The target was flavin reductase from Actinoplanes: MTSHEPLWPQGLCAGCGLLWPCEPVVAQLVDEHGLGLPLSAALWKLFDQAAHAVPTAPVLALYEQCIRQPLALAEKLNRGDRR

The starting antibody Fv, numbered sequentially along each chain, was: VH: DVQLQESGPSLVKPSQTLSLTCSVTGDSITNDTWSWIRKFPGNRLEYMGYVLANGIIGYNPSLKSRISITRDTSKNQYYLDLNSVTTEDTATYYCANLELDYWGQGTLVTVSA VL: DIVLTQSPATLSVTPGNSVSLSCRASQSVKSILHWYQQKSHESPRLLIKYASTLESGIPSRFSGSGSGTDFTLSINSVETEDFGMYFCQQRNSDYGTFGGGTKLEIK

In silico complex, binder last:
């Protein structure tokens, strides 16, 4: 049983060791929300979680990690190798 | 689709404030992150600052005492103010989203007495 | 204060040959590293985002690799339309920074 929860302050996934939110987390969010504004809203909740966990992290870096990179990954997954 | 257009003066005198407007059409500015970039003579690019979709603002530290970025969501515009300009601020100024896949066409601002 | 060093500053290549452009960061930028092309008299164009993700509409002869501090943009079989300036940019800090650029020119 694999949990894809973040480990702070590094921001790595406890289950797979990749940068969180990892591909499985993003894929699940895409399945639940699709690619539009609902996905973005879900990612902003993750951003808020990360910002509270690591208040000293650069805001732009968290935005890239929690919002923009996952959106780019979601677009790639939807075009090709979904899941 | 999304289009960005810079507007403002092309000539500013030293010690004045450079004020530029970016008008965004095709999407709400609350849906993306928006930035200002400038290109100096000699092709060096400088990232000046940004406003995130949630309204959080960040500035290049080298400009922090002189720069202000604001937005008006009702007009779908965001703004650059750069105070106390010198001739070293002569550059082409671009508005763009954060990922830089949408750019304005750029506006040359010359700082000269 | 992340410095990006691009090398070489100028790269001369005969069309049809393949090239690699280097971008090195002074500290880890994870995978938050992007590549842009700027031709004369044009705005920059995004090529690669997040080190290796090809932007929609960009030819597949472009690819990116790397993570952490060492990144490479590769162009397989350079075409005449590819000549121009190439910049890397990181956004794993409080603001983004650009490299100084690599000029790709005809040999």
């Amino acid at each position: 049983m694999t949990s894809h929860e973040p480990l702070w302050p590094q921001g790595l996934c406890a289950g797979c060791g990749l940068l969180w939110p990892c591909e499985p987390v993003v894929a699940q969010l895409v399945d639940e929300h699709g690619l539009g504004l609902p996905l973005s809203a879900a990612l902003w909740k993750l951003f808020d979680q990360a910002a509270h966990a690591v208040p000293t992290a650069p805001v732009l870096a968290l935005y890239e990690q929690c919002i923009r990179q996952p959106l780019a990954l979601a677009e790639k997954l939807n075009r090709g190798d979904r899941r | 689709d999304v289009q960005l257009q810079e507007s403002g003066p092309s000539l500013v005198k030293p010690s004045q404030t450079l004020s530029l407007t970016c008008s965004v059409t095709g999407d709400s500015i609350t849906n993306d992150t928006w930035s200002w970039i400038r290109k100096f003579p000699g092709n060096r690019l400088e990232y000046m600052g940004y406003v995130l979709a949630n309204g959080i603002i960040g500035y290049n530290p080298s400009l922090k005492s002189r720069i202000s970025i604001t937005r008006d969501t009702s007009k779908n515009q965001y703004y650059l103010d750069l105070n106390s300009v010198t001739t070293e601020d002569t550059a082409t100024y671009y508005c763009a989203n954060l990922e830089l896949d949408y750019w304005g066409q750029g506006t040359l601002v010359t700082v000269s007495a | 204060d992340i410095v990006l060093t691009q090398s070489p500053a100028t790269l001369s290549v005969t069309p049809g040959n393949s090239v690699s452009l280097s971008c090195r960061a002074s500290q880890s930028v994870k995978s938050i590293l992007h590549w842009y092309q700027q031709k004369s008299h044009e705005s920059p164009r995004l090529l690669i985002k997040y080190a290796s993700t090809l932007e929609s509409g960009i030819p597949s002869r472009f690819s990116g690799s790397g993570s952490g501090t060492d990144f490479t943009l590769s162009i397989n079989s350079v075409e005449t339309e590819d000549f121009g300036m190439y910049f890397c940019q990181q956004r794993n800090s409080d603001y983004g920074t650009f490299g100084g650029g690599t000029k790709l020119e005809i040999k």

Every structure and change in binding described here was predicted by computation, and none was measured.

The first design carried light-chain N92Y, replacing an asparagine that grazed target A61. Predicted affinity was far lower than for the starting antibody, which remained the incumbent. No reliable complex emerged, so crowding by the larger ring was only a possible explanation.

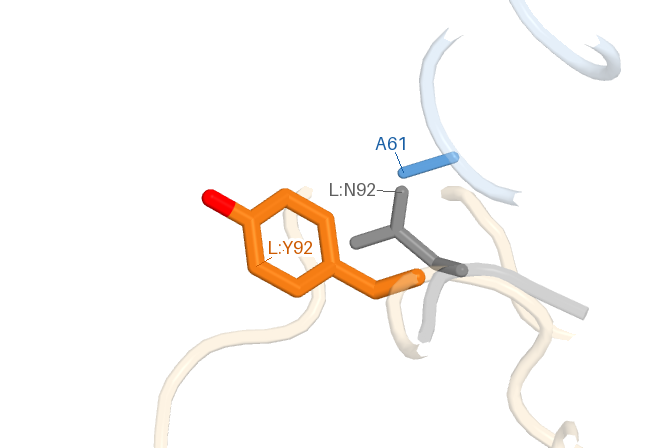
Light-chain N92Y beside target A61, with the old side chain gray, the new one orange and the target blue. Dashes in these pictures mark polar contacts in a single prediction; the text follows the consensus of the predictions, so the two can differ.

Heavy-chain N54W put a tryptophan where asparagine had rested against target W44. This design underperformed badly in silico and had no trustworthy pose. Two tryptophans can stack, but this site may have lacked the room.

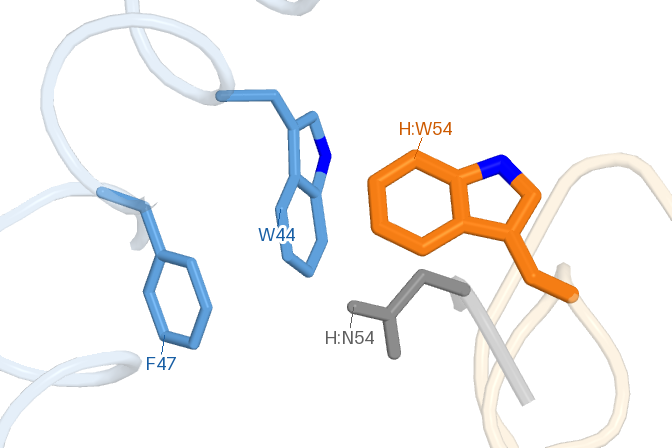
Heavy-chain N54W, laid onto the earlier pose, with target W44 and F47.

Heavy-chain N31H changed a CDR-H1 residue with no lasting target contact. Predicted affinity was essentially unchanged, and the incumbent stayed. Histidine found no steady partner either, which probably explained the indifference.

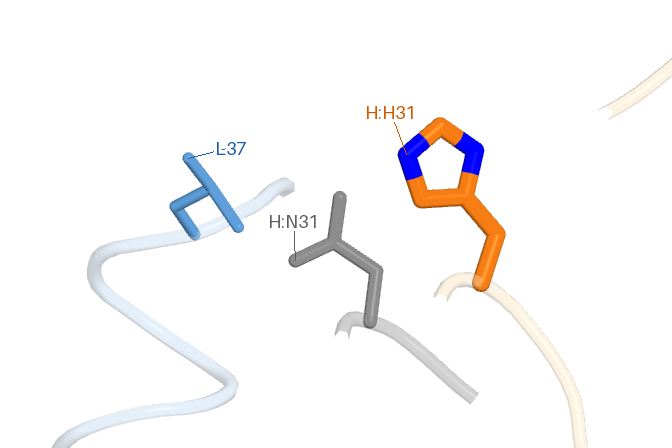
Heavy-chain N31H near target L37.

Next came heavy-chain L52Y, at a leucine packed against target Y63. The design was expected to be a much weaker binder. It could not be placed with confidence; perhaps the longer, rigid tyrosine did not fit the leucine's space.

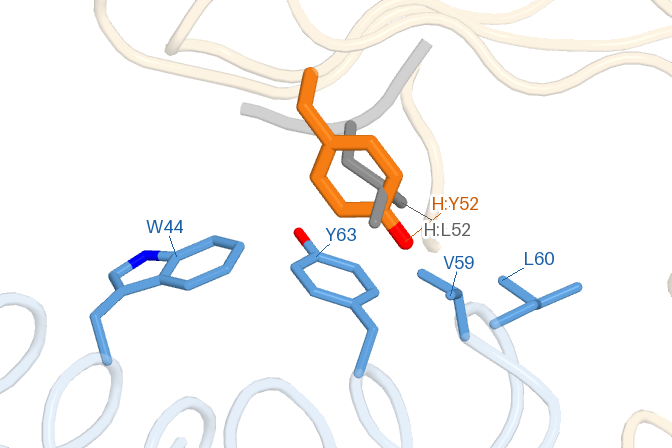
Heavy-chain L52Y, laid onto the earlier pose, with target W44, V59, L60 and Y63.

Heavy-chain Y50E and light-chain S31A came together: the tyrosine had covered target L60, while the serine had brushed target Q69. Predicted affinity decreased sharply, with no dependable pose. Putting a charge against a leucine was a plausible cost, although neither substitution was tested alone.

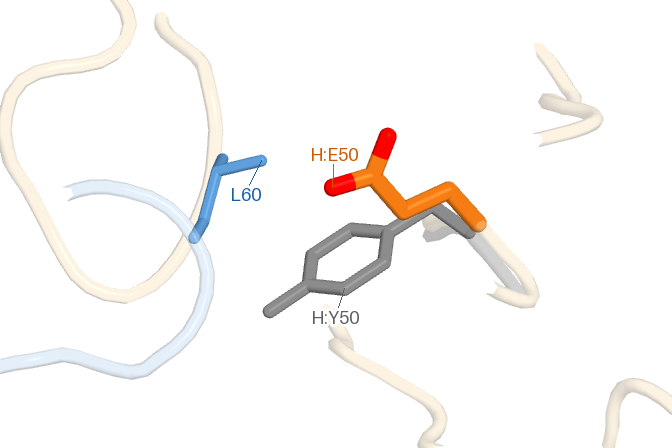
Heavy-chain Y50E, laid onto the earlier pose, with target L60.

Another design paired light-chain S31I and Y50H. The serine had only skimmed target Q69, but this tyrosine had lain against target E64, R68, Q69 and A72, hydrogen-bonding to E64 and the Q69 backbone. The pair was far inferior by the score and gave no convincing complex. Histidine may have failed to reproduce those bonds, or isoleucine may have crowded the interface.

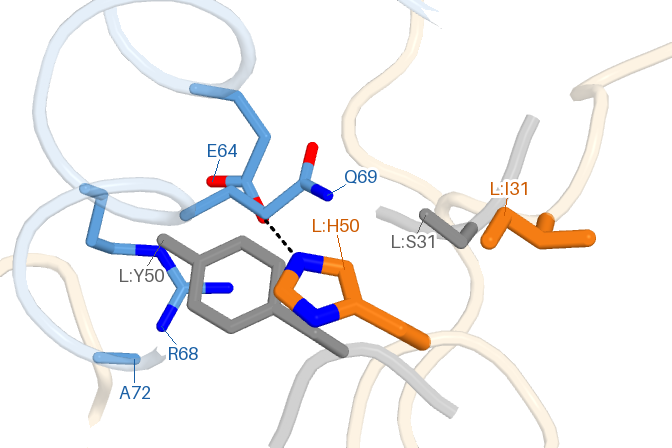
Light-chain Y50H and S31I with target E64, R68, Q69 and A72.

Heavy-chain T33D replaced a CDR-H1 threonine that hydrogen-bonded to target Y63. Predicted affinity increased, and this design became the incumbent. Aspartate kept the bond, packed against Y63 and added a salt bridge to target R68. The small carboxylate probably helped by serving both the tyrosine's hydroxyl and the arginine's positive charge.

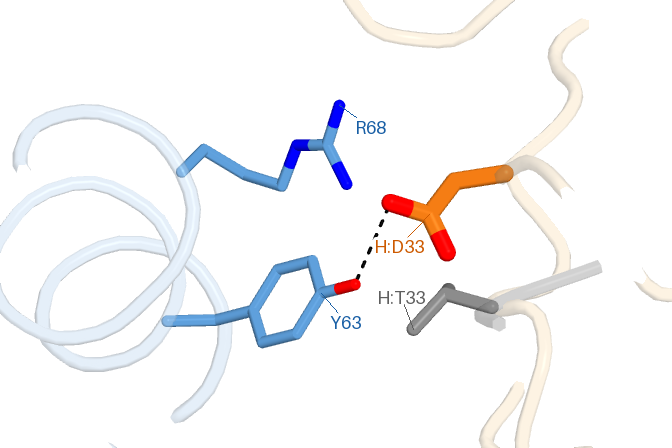
Heavy-chain T33D with target Y63 and R68.

On that background, heavy-chain L98P was combined with light-chain Y50S. The CDR-H3 leucine had sat against target L60 and Y63, and the tyrosine had engaged target E64, R68 and Q69. Predicted affinity was much lower. Proline made no stable contact, serine offered only a hydrogen bond to Q69, and heavy-chain E99 ended up near the like-charged target E64. Lost packing and repulsion could both have contributed.

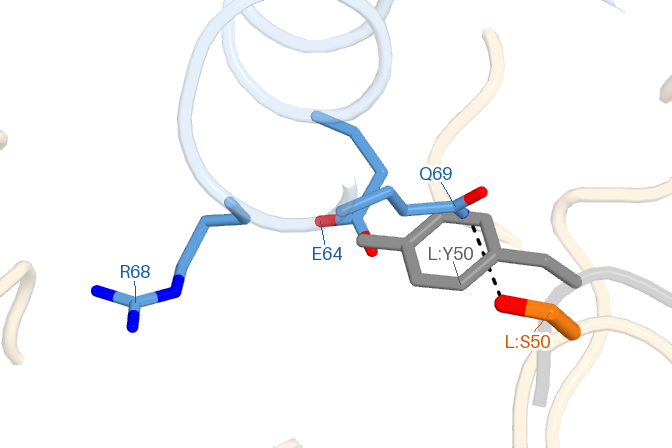
Light-chain Y50S with target E64, R68 and Q69.

Heavy-chain L98F enlarged the same leucine, while light-chain S93T altered a residue in glancing contact with target P58, L60 and A61. The design underperformed the incumbent by a wide margin in silico. Threonine behaved much like serine, and phenylalanine reached target L60, Y63 and E64, but heavy-chain D33 and L52 lost their packing against Y63. The ring may have displaced its neighbours, a cost that new light-chain hydrogen bonds apparently did not repay.

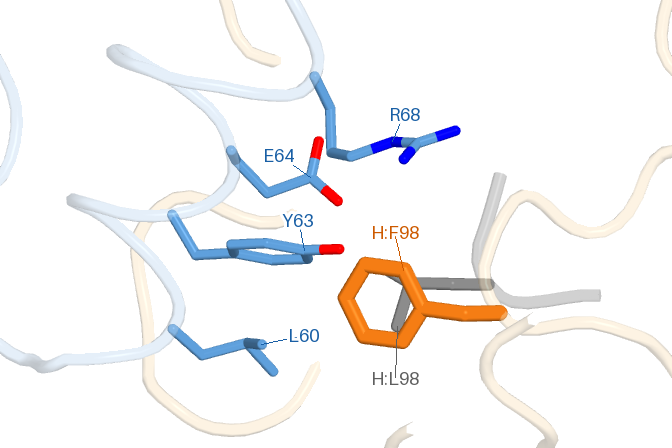
Heavy-chain L98F with target L60, Y63, E64 and R68.

Heavy-chain A53I and light-chain S31N followed. The alanine had no steady partner, and the serine by then lay against target L19. This design was expected to be a stronger binder, and both substitutions were carried forward. Isoleucine lightly touched target W44 and Y63, asparagine hydrogen-bonded to target Q69, and light-chain R91 gained packing against target L60. Either the amide's bond or the added nonpolar surface could have been responsible.

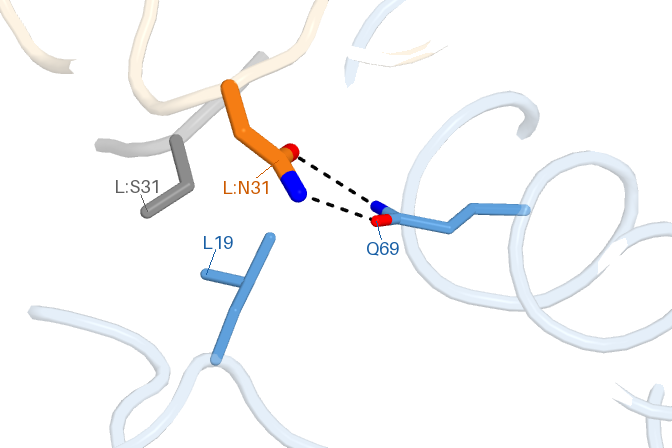
Light-chain S31N with target L19 and Q69.

Light-chain R91S shortened a CDR-L3 arginine that packed against target L60 and E64 and formed a salt bridge with E64. Predicted affinity decreased steeply. Serine retained the packing and hydrogen-bonded to E64 and, backbone to backbone, to target A61. However, the arginine's salt bridge disappeared, as did that between heavy-chain E99 and target R68, and CDR-H2 contacts shifted. In this background, the positive charge may have been needed to balance nearby acidic residues.

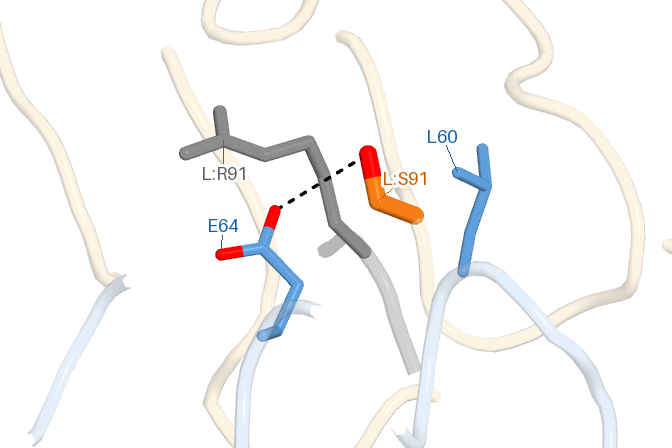
Light-chain R91S with target L60 and E64.

The next design combined heavy-chain E99M and L100G with light-chain G96A. The glutamate had formed a salt bridge with target R68, the leucine had no persistent contact, and the glycine had grazed target L60. Superior by the score, it became the incumbent. Methionine lay against R68, which now paired with heavy-chain D32, and heavy-chain I53 packed against target Y63. The other two substitutions left their own contacts unchanged. Giving R68 both a nonpolar neighbour and a different acidic partner may have helped, but no substitution was isolated.

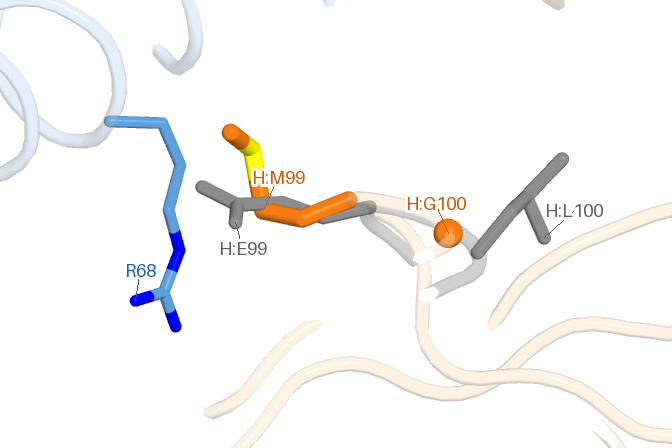
Heavy-chain E99M and L100G with target R68.

Heavy-chain L98F returned, accompanied by light-chain K30W and Y50T. The leucine had contacted target L60 and Y63, the lysine had touched target L19 and bonded to Q65, and the tyrosine had bonded to target E64 and Q69. Predicted affinity was far lower. With three contact residues changed and no reliable structure, the cause remained unresolved.

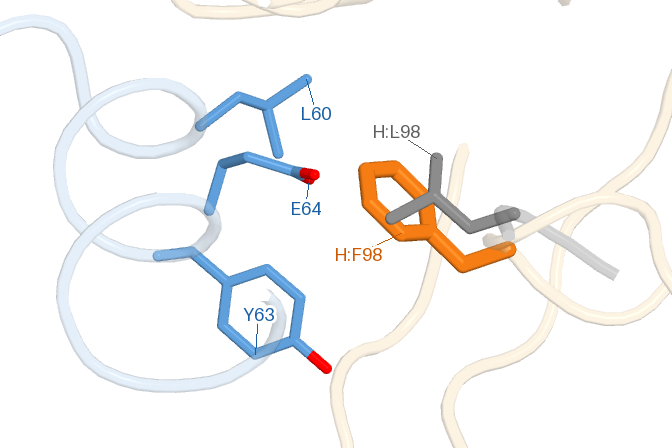
Heavy-chain L98F with target L60, Y63 and E64.

Heavy-chain D32Y and light-chain N31L replaced, respectively, the salt-bridge partner of target R68 and a hydrogen-bond partner of target Q69. The design performed about equally in silico, so the incumbent stood. Tyrosine had no steady contact, but leucine packed against target L19, light-chain I32 met target Q65, and light-chain K49 paired with target E75. These gains may have offset the losses.

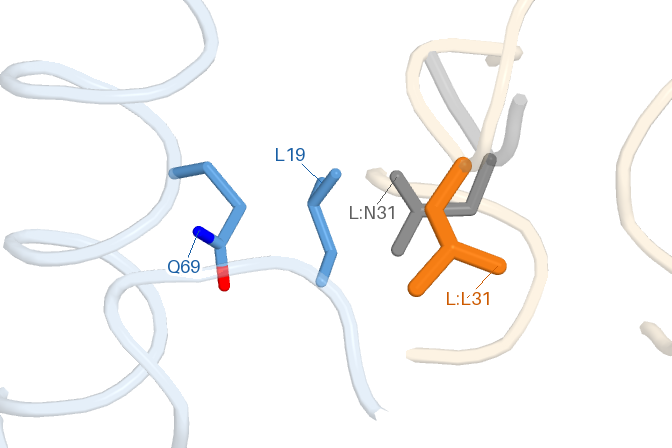
Light-chain N31L with target L19 and Q69.

Light-chain Y50Q and R91S then changed two partners of target E64: the hydrogen-bonding tyrosine, which also held target Q69, and the salt-bridging arginine. Predicted affinity was higher, making this the new incumbent. Glutamine preserved the E64 bond and Q69 packing, while serine packed against target L60 and E64 and made a backbone bond with A61. Heavy-chain N31, Y50 and L52 gained contacts with target L37, V59 and W44, respectively, although L52 left target Y63 and heavy-chain D32 and D33 lost their salt bridges to R68.

Because R91S alone had greatly lowered predicted affinity, context evidently mattered. Glutamine may have allowed the antibody to settle differently, or the earlier removal of heavy-chain E99 may have made the positive charge dispensable.

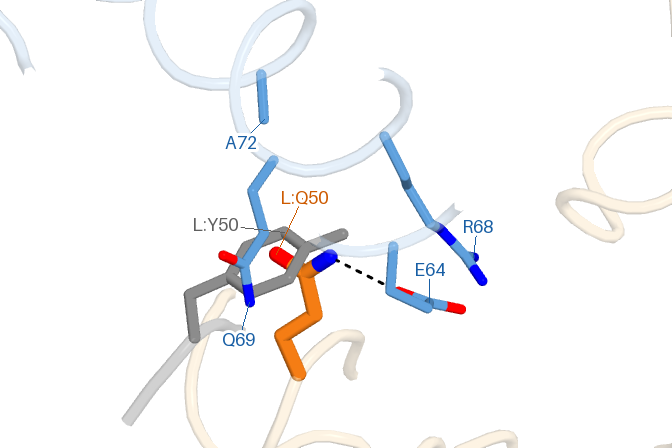
Light-chain Y50Q with target E64, R68, Q69 and A72.

Heavy-chain I53N and light-chain D94V altered an isoleucine resting on target W44 and an aspartate bonded to the target V59 backbone. The design was expected to be a weaker binder and was dropped. Asparagine still met W44, and valine packed against target P58, but its side chain could not form the hydrogen bond. That loss, or the more polar neighbour for W44, probably outweighed packing gained elsewhere in CDR-H2.

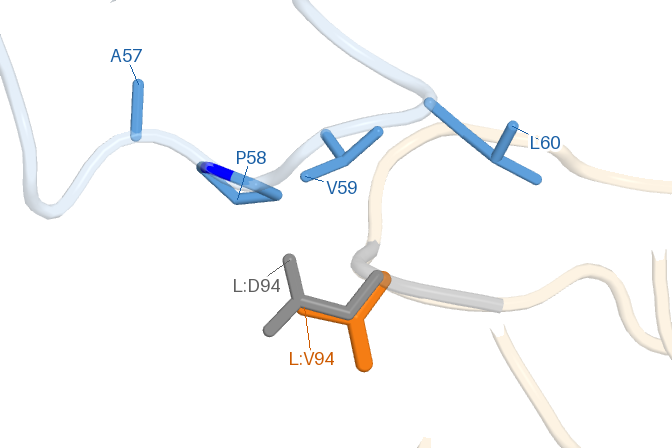
Light-chain D94V with target A57, P58, V59 and L60.

The best design overall carried heavy-chain T33D, A53I, E99M and L100G with light-chain S31N, Y50Q, R91S and G96A. Its interface was confidently modelled, and its predicted affinity was far higher than at the start.

Its sequence was: VH: DVQLQESGPSLVKPSQTLSLTCSVTGDSITNDDWSWIRKFPGNRLEYMGYVLINGIIGYNPSLKSRISITRDTSKNQYYLDLNSVTTEDTATYYCANLMGDYWGQGTLVTVSA VL: DIVLTQSPATLSVTPGNSVSLSCRASQSVKNILHWYQQKSHESPRLLIKQASTLESGIPSRFSGSGSGTDFTLSINSVETEDFGMYFCQQSNSDYATFGGGTKLEIK

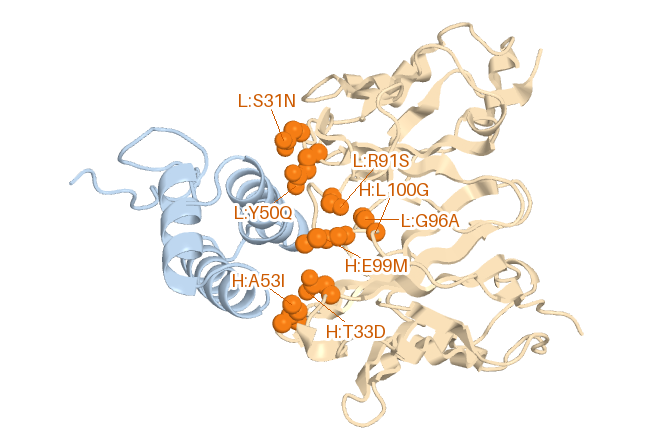
The whole final complex, with the target pale blue, the binder pale orange and side chains that differ from the start as orange spheres.

The predictions favored nonpolar cover for target W44, V59, L60 and Y63, supplied by heavy-chain Y50 and the medium-sized aliphatic L52, I53 and L98. They also favored a small acid at heavy-chain 33 to bond with target Y63 and, in combination with other changes, methionine at heavy-chain 99 beside target R68. Target E64 was served by hydrogen-bond donors, light-chain H34 and Q50, while the small polar light-chain S91, S93 and D94 held the target backbone from V59 to A61.

The predictions argued against large aromatics at heavy-chain 52 and 54 or light-chain 92. Less certainly, because the substitutions came in groups, they disfavored phenylalanine or proline at heavy-chain 98, an acid at heavy-chain 50, valine at light-chain 94, and histidine, serine or threonine at light-chain 50. Serine at light-chain 91 was favored only alongside light-chain Q50 and the remodelled CDR-H3; in the earlier background, arginine was strongly preferred.